The starting design was an antibody Fv modelled against an alpha/beta hydrolase, with its heavy chain supplying most of the interface.

Target sequence: MWKLICFRQRLKRANTPEFLGYWFFCLNVLEGLTMNAIIFHGSAPHATANKFWYQNISNSLINHGISSIVVNLPQLDQEPLTDTLEKINKMDLEFTKDTILIGHSAGTNIIFALLEQHLETPVRAVYLIAGYSQPNGMKHTTLKESYDWTTIKNNAKEFFILNSFNDPFKCDEKQGKVLFDHLGGTLILRNDGHFMQKHQPLLLTLLNQY

Starting design: VH: QVQLQESGPGLVKPSETLSLTCTVSGFSINNAFWHWVRQAPGKGLEWLGVIVASGYDLYNTPFTSRLTISVDTSKNQFSLKLSSVTAADTAVYYCARQRLGDLDHWGQGTLVTVSS VL: EIVLTQSPDFQSVTPKEKVTITCRASQSVDDSLHWYQQKPDQSPKLLIKHASTLQRGIPSRFSGSGSGTDFTLTINSLEAEDAATYYCQQSYSSTWTFGQGTKLEIK

The two are predicted to dock like this:
């Protein structure tokens, strides 16, 4: 039924978007898929929801019919973690079995703290981009002294961990290995620095599996 | 805070094109799914279609030949054009934002009357 | 097309009473069923999302239940301000549809 509807509507538009992209959009919209993505930005330097790749990835997800939000935390590097978590918990964010969490740098620590909380069901997947959990010689407002890795692991069905050997902030392969040892999943090691480029084709390729 | 406001002519002649614009404030049009819904006087709600900022759109089956939804990201607006209108198209037209299939923010609505 | 049939079409109610409105789908919509309140001359307002989740800012006297084809909206202690028309809406499949509406009036 939905394939016929999407096919008929595509035929009517002279300047239609790319065929494959429209089919994914239609599938997710017309099949009632309840997937959503939540993106947590990093802290450096003065990062907000409008920096780097965050909006590009979010917009690509929306074009596939996946609801997406980039959580804007402009005081992330200045406020205590408990205050940041309180702000997030007052937001109307949906954490379901079909939720994808994407964290960048300090944003990965936000994800760990959220996944330590009680969830009704594990989220679908967690993407940890330039993530870290061990001290790296810099001050951090989001880094906890310890984590309940068992609870974190059990609150997501799958983990993707992306780190770079040449990360200038030491969110490098050693940090990725620590995360992988605790969480399992997939570890991908790159030479992409701190993953601050506007375009993230590997991350997009991984997210297109949905 | 997110606000949606419909604007456009309140009177349209039969056979002409009904044209409305929804202005979104407090939220980027790039970050959600945007819908048009209408309600004929004394009747229930009827879904018209959806658009995302990239221009991907989808319409309710009866409207696929007459309805076009478009987006202007520079103005944070999306629009509706319904061609070849008749008296049956007289309704209050609402724009709305979608989260996970739920429409969580609605405009105030604008009445469009199709009359000679 | 998934047809949503609400019951009753109209009900005259007394304050403080429990009110139950049903929505039946012509085929399963899983939990992709949402409830809206529309007061006279106002736009619809989301009450319940995904069958049973109360929207932020909505009074706790409202609740939703059900899955698949049979859904219920409950107002546990009706207040005068609850006089409105209530609609269910599915986002599960095909094109989106609304129920025909249930109008509640105060006696």
């Amino acid at each position: 039924m939905w394939k016929l509807i999407c096919f008929r509507q595509r035929l009517k538009r002279a300047n239609t978007p790319e065929f494959l992209g429209y089919w994914f959009f239609c599938l997710n919209v017309l099949e009632g898929l309840t997937m959503n993505a939540i993106i947590f930005h990093g802290s450096a330097p003065h990062a907000t929801a409008n920096k780097f790749w965050y909006q590009n990835i979010s917009n690509s997800l929306i074009n596939h019919g996946i609801s997406s939000i980039v959580v804007n935390l402009p005081q992330l590097d200045q406020e205590p973690l408990t205050d940041t978590l309180e702000k997030i918990n007052k937001m109307d964010l949906e954490f379901t079995k079909d939720t994808i969490l994407i964290g960048h740098s300090a944003g990965t620590n936000i994800i760990f703290a959220l996944l330590e909380q009680h969830l009704e069901t594990p989220v679908r997947a967690v993407y940890l981009i330039a993530g870290y959990s061990q001290p790296n010689g810099m001050k951090h407002t989001t880094l906890k002294e310890s984590y309940d890795w068992t609870t974190i692991k059990n609150n997501a069905k799958e983990f993707f961990i992306l780190n770079s050997f040449n990360d200038p902030f030491k969110c490098d392969e050693k940090q990725g290995k620590v995360l992988f040892d605790h969480l399992g999943g997939t570890l991908i090691l790159r030479n992409d620095g701190h993953f601050m480029q506007k375009h993230q084709p590997l991350l997009l390729t991984l997210l297109n599996q949905y | 805070q997110v606000q949606l406001q419909e604007s456009g002519p309140g009177l349209v002649k039969p056979s002409e094109t009904l044209s409305l614009t929804c202005t979104v404030s407090g939220f980027s049009i790039n970050n959600a799914f945007w819908h048009w819904v209408r309600q004929a006087p004394g009747k229930g709600l009827e879904w018209l279609g959806v658009i995302v900022a990239s221009g991907y759109d989808l319409y309710n089956t009866p409207f696929t030949s007459r309805l076009t939804i478009s987006v202007d990201t520079s103005k944070n607006q999306f629009s509706l054009k319904l061609s070849s209108v008749t008296a049956a198209d007289t309704a209050v037209y609402y724009c709305a934002r979608q989260r996970l299939g739920d429409l969580d923010h609605w405009g105030q609505g604008t009445l469009v009357t199709v009359s000679s | 097309e998934i047809v949503l049939t609400q019951s009753p079409d109209f009900q005259s109610v007394t304050p403080k009473e429990k009110v139950t409105i049903t929505c039946r789908a012509s085929q399963s919509v899983d939990d992709s069923l949402h409830w809206y309140q529309q007061k006279p001359d106002q736009s619809p307002k989301l009450l319940i999302k995904h069958a049973s989740t109360l929207q932020r800012g909505i009074p706790s006297r409202f609740s939703g239940s059900g899955s698949g084809t049979d859904f219920t909206l409950t107002i546990n202690s009706l207040e005068a301000e609850d006089a409105a028309t209530y609609y269910c809406q599915q986002s599960y499949s095909s094109t989106w549809t609304f129920g025909q509406g249930t109008k509640l009036e105060i006696k």

With each chain numbered sequentially, heavy-chain Phe33, Val52 and Tyr56 gathered around target Phe25, while CDR-H3 reached target Asn36, Ser67 and Glu94. The light chain added salt bridges and, through CDR-L3, backbone hydrogen bonds. All structures were computed, and every effect on binding came from a calculated interface score rather than an experiment. Each trial modified the best design so far, called the template, and was compared with it.

## Trial 1: heavy-chain L58D, light-chain S94T

Heavy-chain L58D with light-chain S94T was predicted to be very damaging. In CDR-H2, Leu58 had rested against target Gln9 and Leu30, and the backbone of light-chain Ser94 had hydrogen-bonded to that same leucine. The variant could not be placed reliably. A carboxylate beside a hydrophobic side chain was a plausible cause, though neither substitution was tested alone.

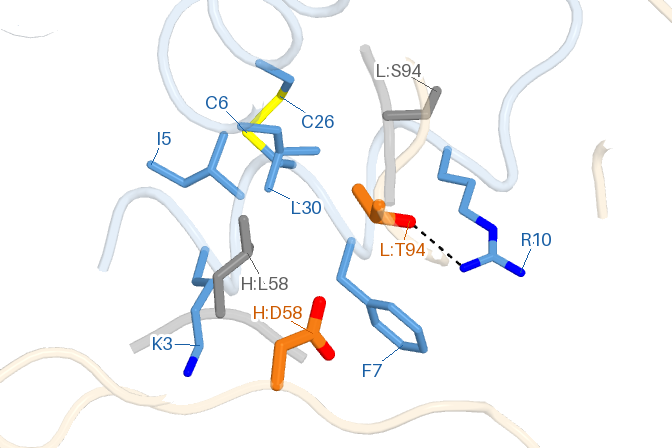
Heavy-chain L58D and light-chain S94T are shown with old side chains in gray, new ones in orange, and target residues, including Ile5, Cys26 and Leu30, in blue. In every panel, a dashed line is a polar contact in that particular model; the discussion ignores those that don't recur across predictions.

## Trial 2: heavy-chain F33W, light-chain S93I

Pairing heavy-chain F33W with light-chain S93I gave a large predicted loss. Phe33 of CDR-H1 had nestled among target Phe25, Ile62 and Gly65 to Ser67, whereas light-chain Ser93 only grazed target Leu30. No dependable binding mode emerged. The larger indole may have overfilled its site, although the isoleucine could also have interfered.

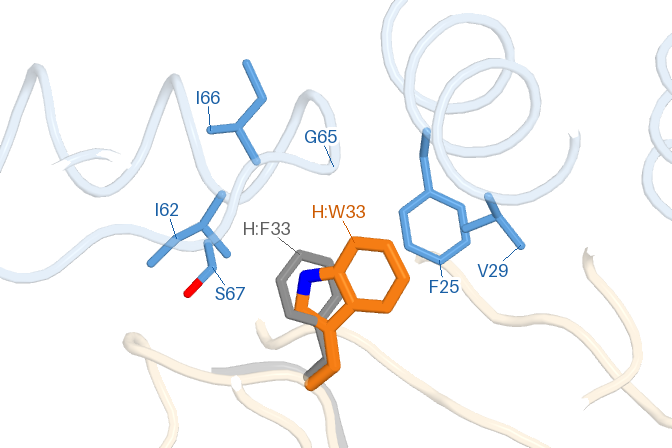
Heavy-chain F33W is shown with target Phe25, Val29, Ile62 and Gly65 to Ser67.

## Trial 3: light-chain K49D

The light-chain framework substitution K49D ranked far worse. Lys49 had formed salt bridges with target Asp92 and Glu94, and with aspartate there the Fv's placement became uncertain. Reversing the charge probably turned attraction to this acidic patch into repulsion.

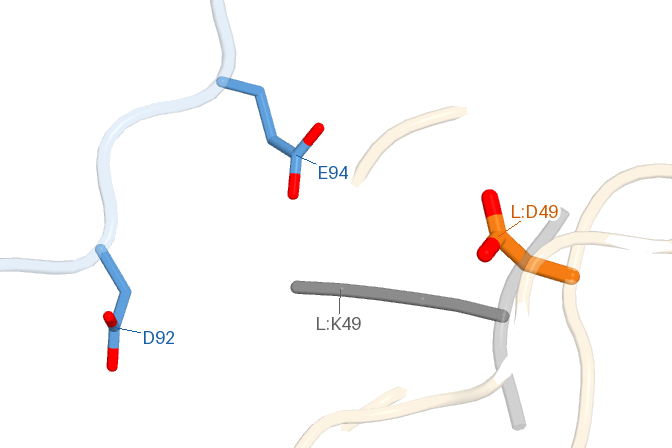
Light-chain K49D is shown with target Asp92 and Glu94.

## Trial 4: light-chain S91T and Y92G

With light-chain S91T and Y92G, the Fv was predicted to bind far better and became the template. In CDR-L3, Ser91 had skimmed target Gly32, and Tyr92 had shared a backbone hydrogen bond with it. Both replacements made only light contact around target Leu30 and Glu31.

Elsewhere, heavy-chain Asn31, Phe33 and Leu58 gained contacts with target Ile69, Val29 and Cys26, respectively, while light-chain Lys49 lost its bridge to target Asp92. Shedding the bulky ring may have let the whole Fv settle better, but the two substitutions were not separated.

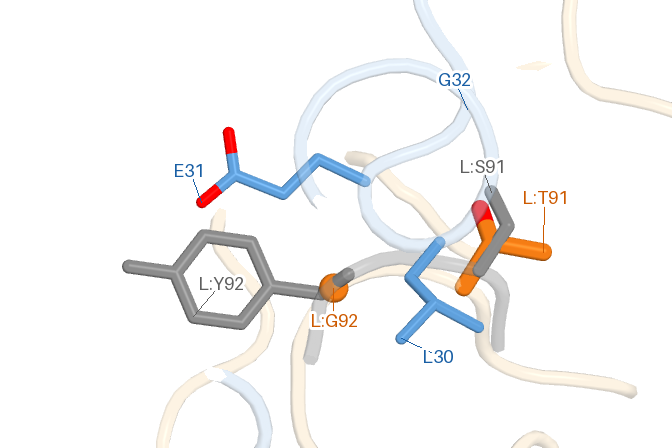
Light-chain S91T and Y92G are shown with target Leu30, Glu31 and Gly32, the old binder overlaid on the new pose.

## Trial 5: light-chain T91G

Light-chain T91G was predicted to be tolerated, ranking about level, and the template kept Thr91. Glycine brushed target Leu30, Glu31 and Gly32 just as threonine had, and heavy-chain Thr64 gained a hydrogen bond to target Lys12. The side chain at light-chain position 91 therefore seemed to contribute little.

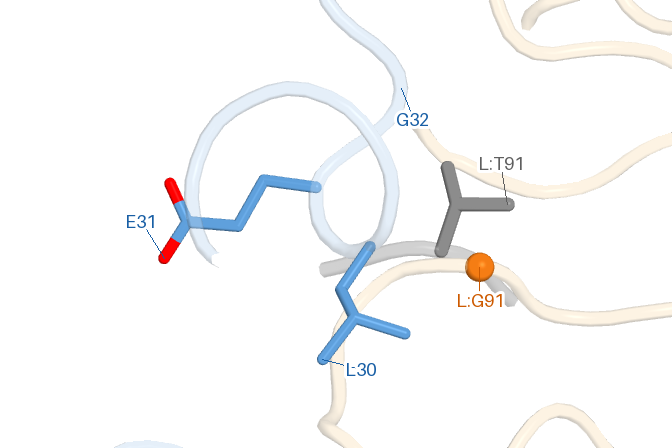
Light-chain T91G is shown with target Leu30, Glu31 and Gly32.

## Trial 6: heavy-chain L100G

Heavy-chain L100G, in CDR-H3, was far inferior by the score. Leucine had lain against target Thr34, Asn36 and Glu94, and the glycine variant yielded no trustworthy complex. Removing the side chain probably cost that packing and loosened the loop.

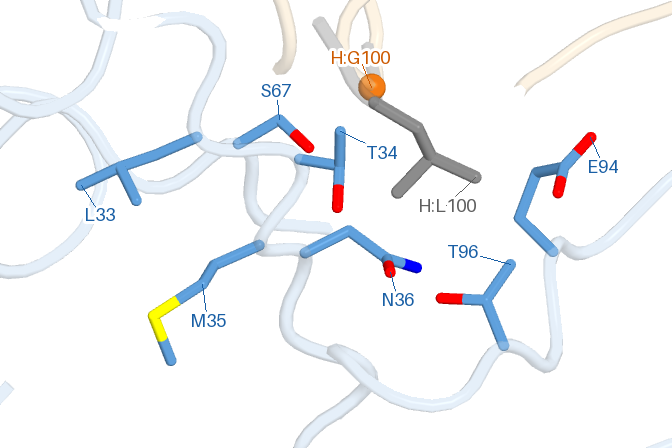
Heavy-chain L100G is shown with target residues including Thr34, Asn36 and Glu94.

## Trial 7: heavy-chain L100T

Heavy-chain L100T brought a predicted gain and was carried forward. Threonine kept leucine's contacts with target Thr34 and Asn36, though not with Glu94. Heavy-chain Thr64 gained a hydrogen bond to target Lys12, while heavy-chain Asp104 came near the like charge of target Glu94. Taken with the glycine result, this suggested that the site needed a side chain, and that a compact polar one suited its polar neighbours better than leucine.

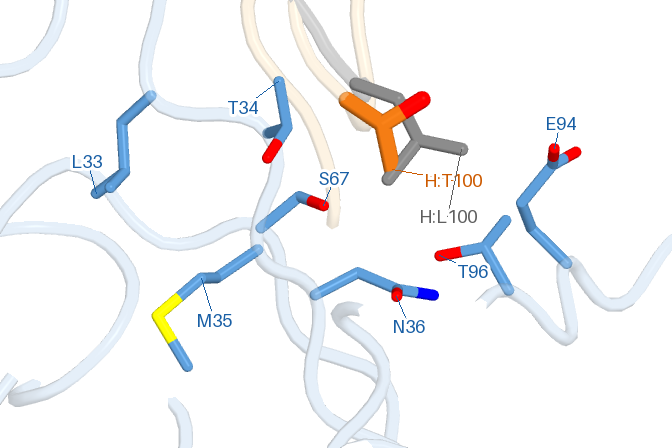
Heavy-chain L100T is shown with target residues including Thr34, Asn36 and Glu94.

## Trial 8: heavy-chain G55A, light-chain G92T

The combination of heavy-chain G55A and light-chain G92T ranked worse. Ala55 in CDR-H2 lightly met target Lys12 as well as Arg13, while light-chain Thr92 lost glycine's faint contacts with target Leu30 and Glu31. The Fv shifted, gaining contacts with target Leu33 but drawing heavy-chain Phe33 and Val52 off target Phe25. Either glycine may have allowed a loop shape that larger residues resisted.

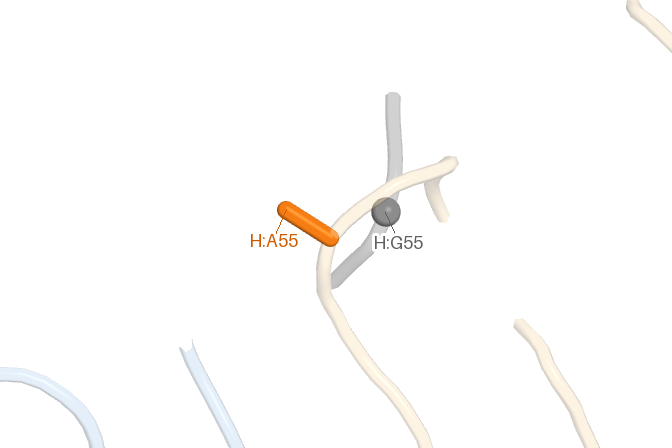
Heavy-chain G55A is shown, with no target residue near enough to draw.

## Trial 9: heavy-chain D57T and T100G

Together, heavy-chain D57T and T100G were predicted to bind far worse. Asp57 of CDR-H2 had made a salt bridge with target Arg13 and a backbone hydrogen bond to target Tyr22, while heavy-chain Thr100 had leaned on target Thr34 and Asn36. The new arrangement was uncertain. Since glycine at position 100 had already ranked poorly, the cost of D57T itself remained unknown.

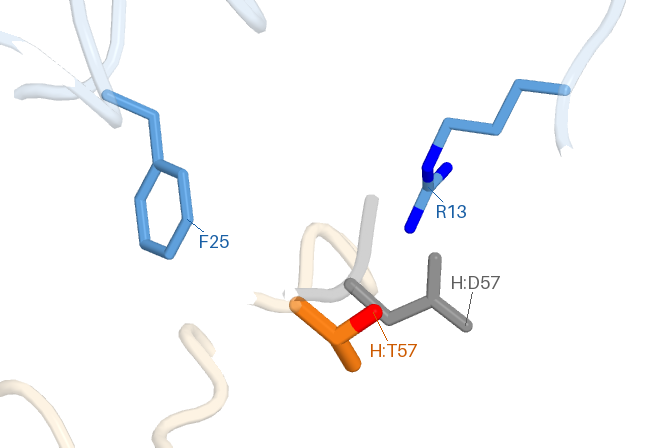
Heavy-chain D57T is shown with target Arg13 and Phe25.

## Trial 10: heavy-chain V52Y and G101W

A large predicted loss followed heavy-chain V52Y and G101W. Val52 in CDR-H2 had fitted against target Phe25 and Ile62, and Gly101 in CDR-H3 had just reached target Gly32 and Leu33. No convincing fit was found, perhaps because one or both sites lacked room for an aromatic ring.

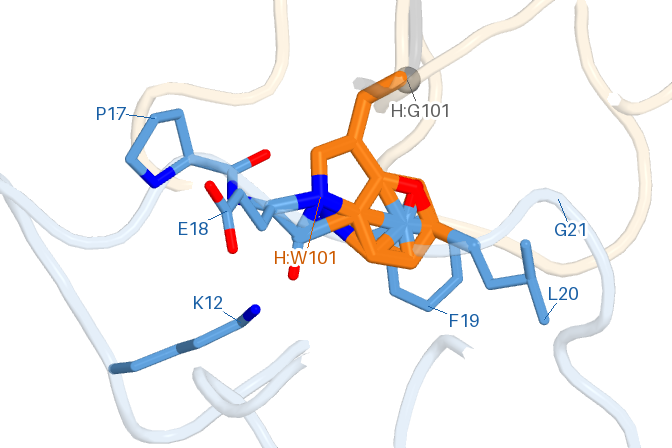
Heavy-chain G101W is shown with target Lys12 and Pro17 to Gly21, the old binder overlaid on the new pose.

## Trial 11: heavy-chain Q98H, light-chain H50S

Heavy-chain Q98H with light-chain H50S was predicted to be advantageous, and both entered the template. Gln98 in CDR-H3 had grazed target Val29 and Leu33, whereas histidine made no persistent contact. In CDR-L2, His50 had pressed against target Thr34, which serine only brushed. These reduced contacts did not explain the gain. A new backbone hydrogen bond between light-chain Ser93 and target Leu30 suggested an indirect benefit, attributable only to the pair.

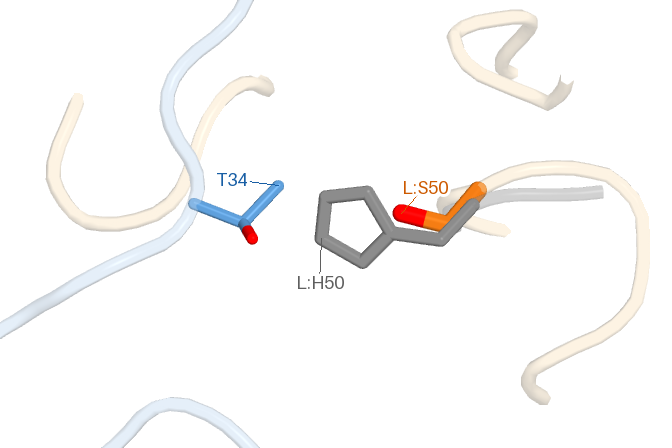
Light-chain H50S is shown with target Thr34.

## Trial 12: heavy-chain F33Y

Heavy-chain F33Y ranked far worse. Tyrosine kept the contact with target Phe25 and reached Val29, but gave up target Ile62 and Gly65 to Ser67. Heavy-chain Asn30 and Asn31 found new contacts, while heavy-chain Arg99 lost a salt bridge to target Glu94. The added hydroxyl probably could not be accommodated in this snug, largely nonpolar site.

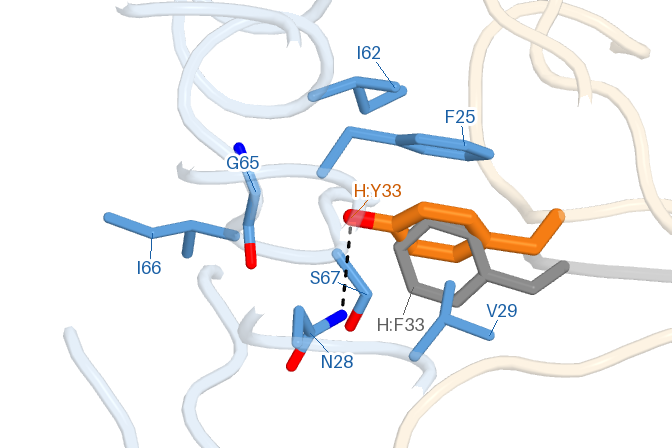
Heavy-chain F33Y is shown with target residues including Phe25, Val29, Ile62 and Ile66.

## Trial 13: heavy-chain D57N, light-chain T91K

The variant carrying heavy-chain D57N and light-chain T91K was far inferior by the score. Asn57 retained the backbone hydrogen bond to target Tyr22 but lost aspartate's links to target Arg13, including the salt bridge. Light-chain Lys91 lay against target Gly32 without the backbone hydrogen bond that Thr91 made in this template, and light-chain Ser93 lost its bond to target Leu30. The missing charge, the disturbed CDR-L3 or both could have been responsible.

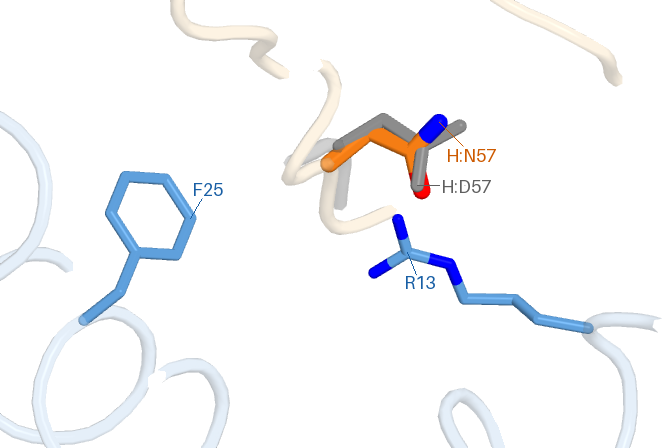
Heavy-chain D57N is shown with target Arg13 and Phe25.

## Trial 14: heavy-chain R99D, light-chain K49Y

Heavy-chain R99D plus light-chain K49Y was predicted to be severely damaging. Arg99 in CDR-H3 had formed salt bridges with target Asp92 and Glu94 and a backbone hydrogen bond to target Ser67, while light-chain Lys49 had also paired with that glutamate. The variant had no well-defined placement. Removing both positive charges and adding a negative one probably left it mismatched to the acidic patch.

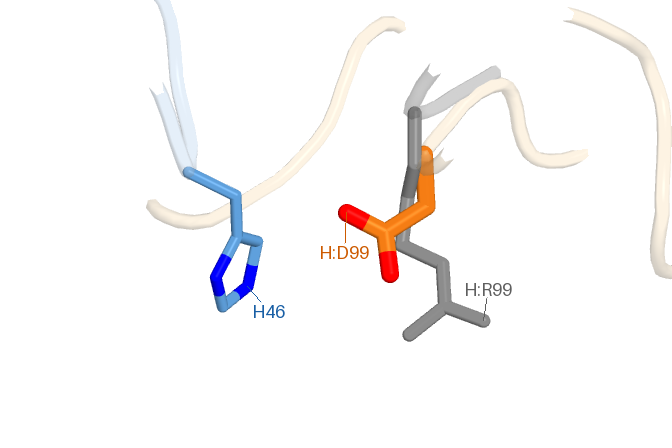
Heavy-chain R99D is shown with target His46, the old binder overlaid on the new pose.

## Trial 15: heavy-chain Y56A, light-chain S94T

With heavy-chain Y56A and light-chain S94T, the Fv was predicted to bind far worse. Tyr56 in CDR-H2 had covered target Gly21, Tyr22, Phe25 and Asn63, whereas alanine merely skimmed target Gln9. Light-chain Thr94 lost serine's faint contacts. The Fv moved, gaining contacts with target Leu33 and Ile5 but losing packing around target Phe25 and the bridge to Arg13. The missing ring was a plausible cause, although S94T, never tested alone, could not be excluded.

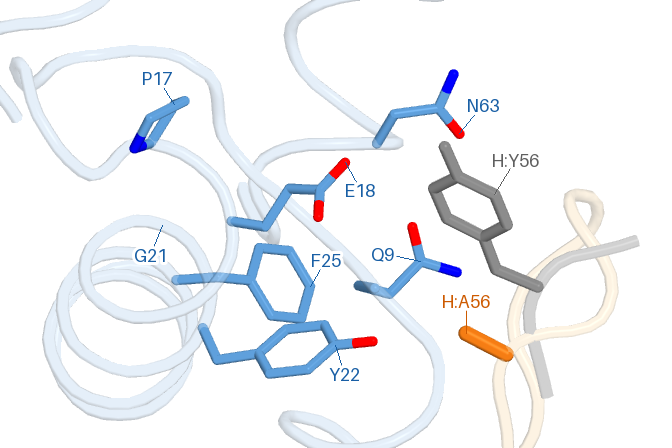
Heavy-chain Y56A is shown with target residues including Gln9, Gly21, Tyr22, Phe25 and Asn63.

## Trial 16: heavy-chain A32L, light-chain T91S

Heavy-chain A32L with light-chain T91S produced a large predicted loss. Ala32 in CDR-H1 had scarcely reached target Ile62 and Ser67; leucine settled against target Ser67 and Ile69 and made a backbone hydrogen bond with Ser68. Light-chain Ser91 preserved the bond to target Gly32. However, heavy-chain Arg97 lost its salt bridge to target Asp92. That loss, or strain from the bulkier residue, may have outweighed the added contacts.

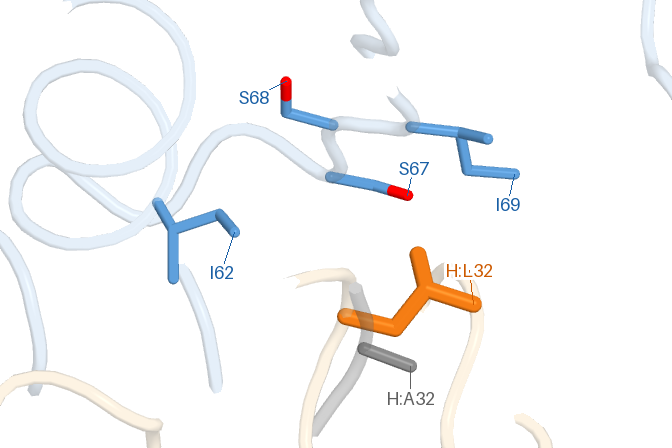
Heavy-chain A32L is shown with target Ile62, Ser67, Ser68 and Ile69.

## The resulting design

The best design overall was the template from trial 11: VH: QVQLQESGPGLVKPSETLSLTCTVSGFSINNAFWHWVRQAPGKGLEWLGVIVASGYDLYNTPFTSRLTISVDTSKNQFSLKLSSVTAADTAVYYCARHRTGDLDHWGQGTLVTVSS VL: EIVLTQSPDFQSVTPKEKVTITCRASQSVDDSLHWYQQKPDQSPKLLIKSASTLQRGIPSRFSGSGSGTDFTLTINSLEAEDAATYYCQQTGSSTWTFGQGTKLEIK

It carried heavy-chain Q98H and L100T and light-chain H50S, S91T and Y92G. It ranked far better than the start, and its interface was predicted with confidence.

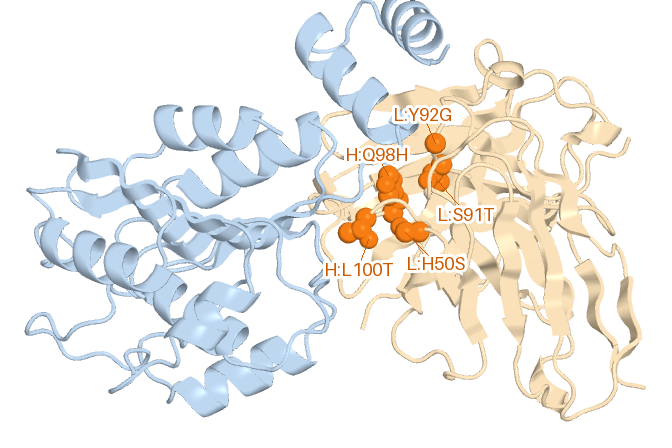
The final complex is shown with the target in pale blue, the binder in pale orange and side chains that differ from the start as orange spheres.

## What the predictions favored

Around target Phe25 and Ile62, the predictions favored closely fitted hydrophobic side chains on the heavy chain: phenylalanine at 33, a compact valine at 52 and a tyrosine ring at 56, with Leu58 beside target Leu30. They also favored complementary charges, with heavy-chain Asp57 facing target Arg13, and heavy-chain Arg97 and Arg99 and light-chain Lys49 facing the target's Asp92 and Glu94 patch. A small polar side chain ranked best at heavy-chain 100, against target Thr34 and Asn36. Small residues at light-chain 50 and 92 accompanied predicted gains, and CDR-L3 held target Leu30 and Gly32 through its backbone.

The clearest things to avoid, each tested alone, were tyrosine at heavy-chain 33, glycine at heavy-chain 100 and aspartate at light-chain 49. Paired substitutions argued more tentatively against added bulk at heavy-chain 32, 33, 52, 55 and 101 or light-chain 92, against acids at heavy-chain 58 and 99, and against removing the ring of heavy-chain Tyr56 or the charge of heavy-chain Asp57.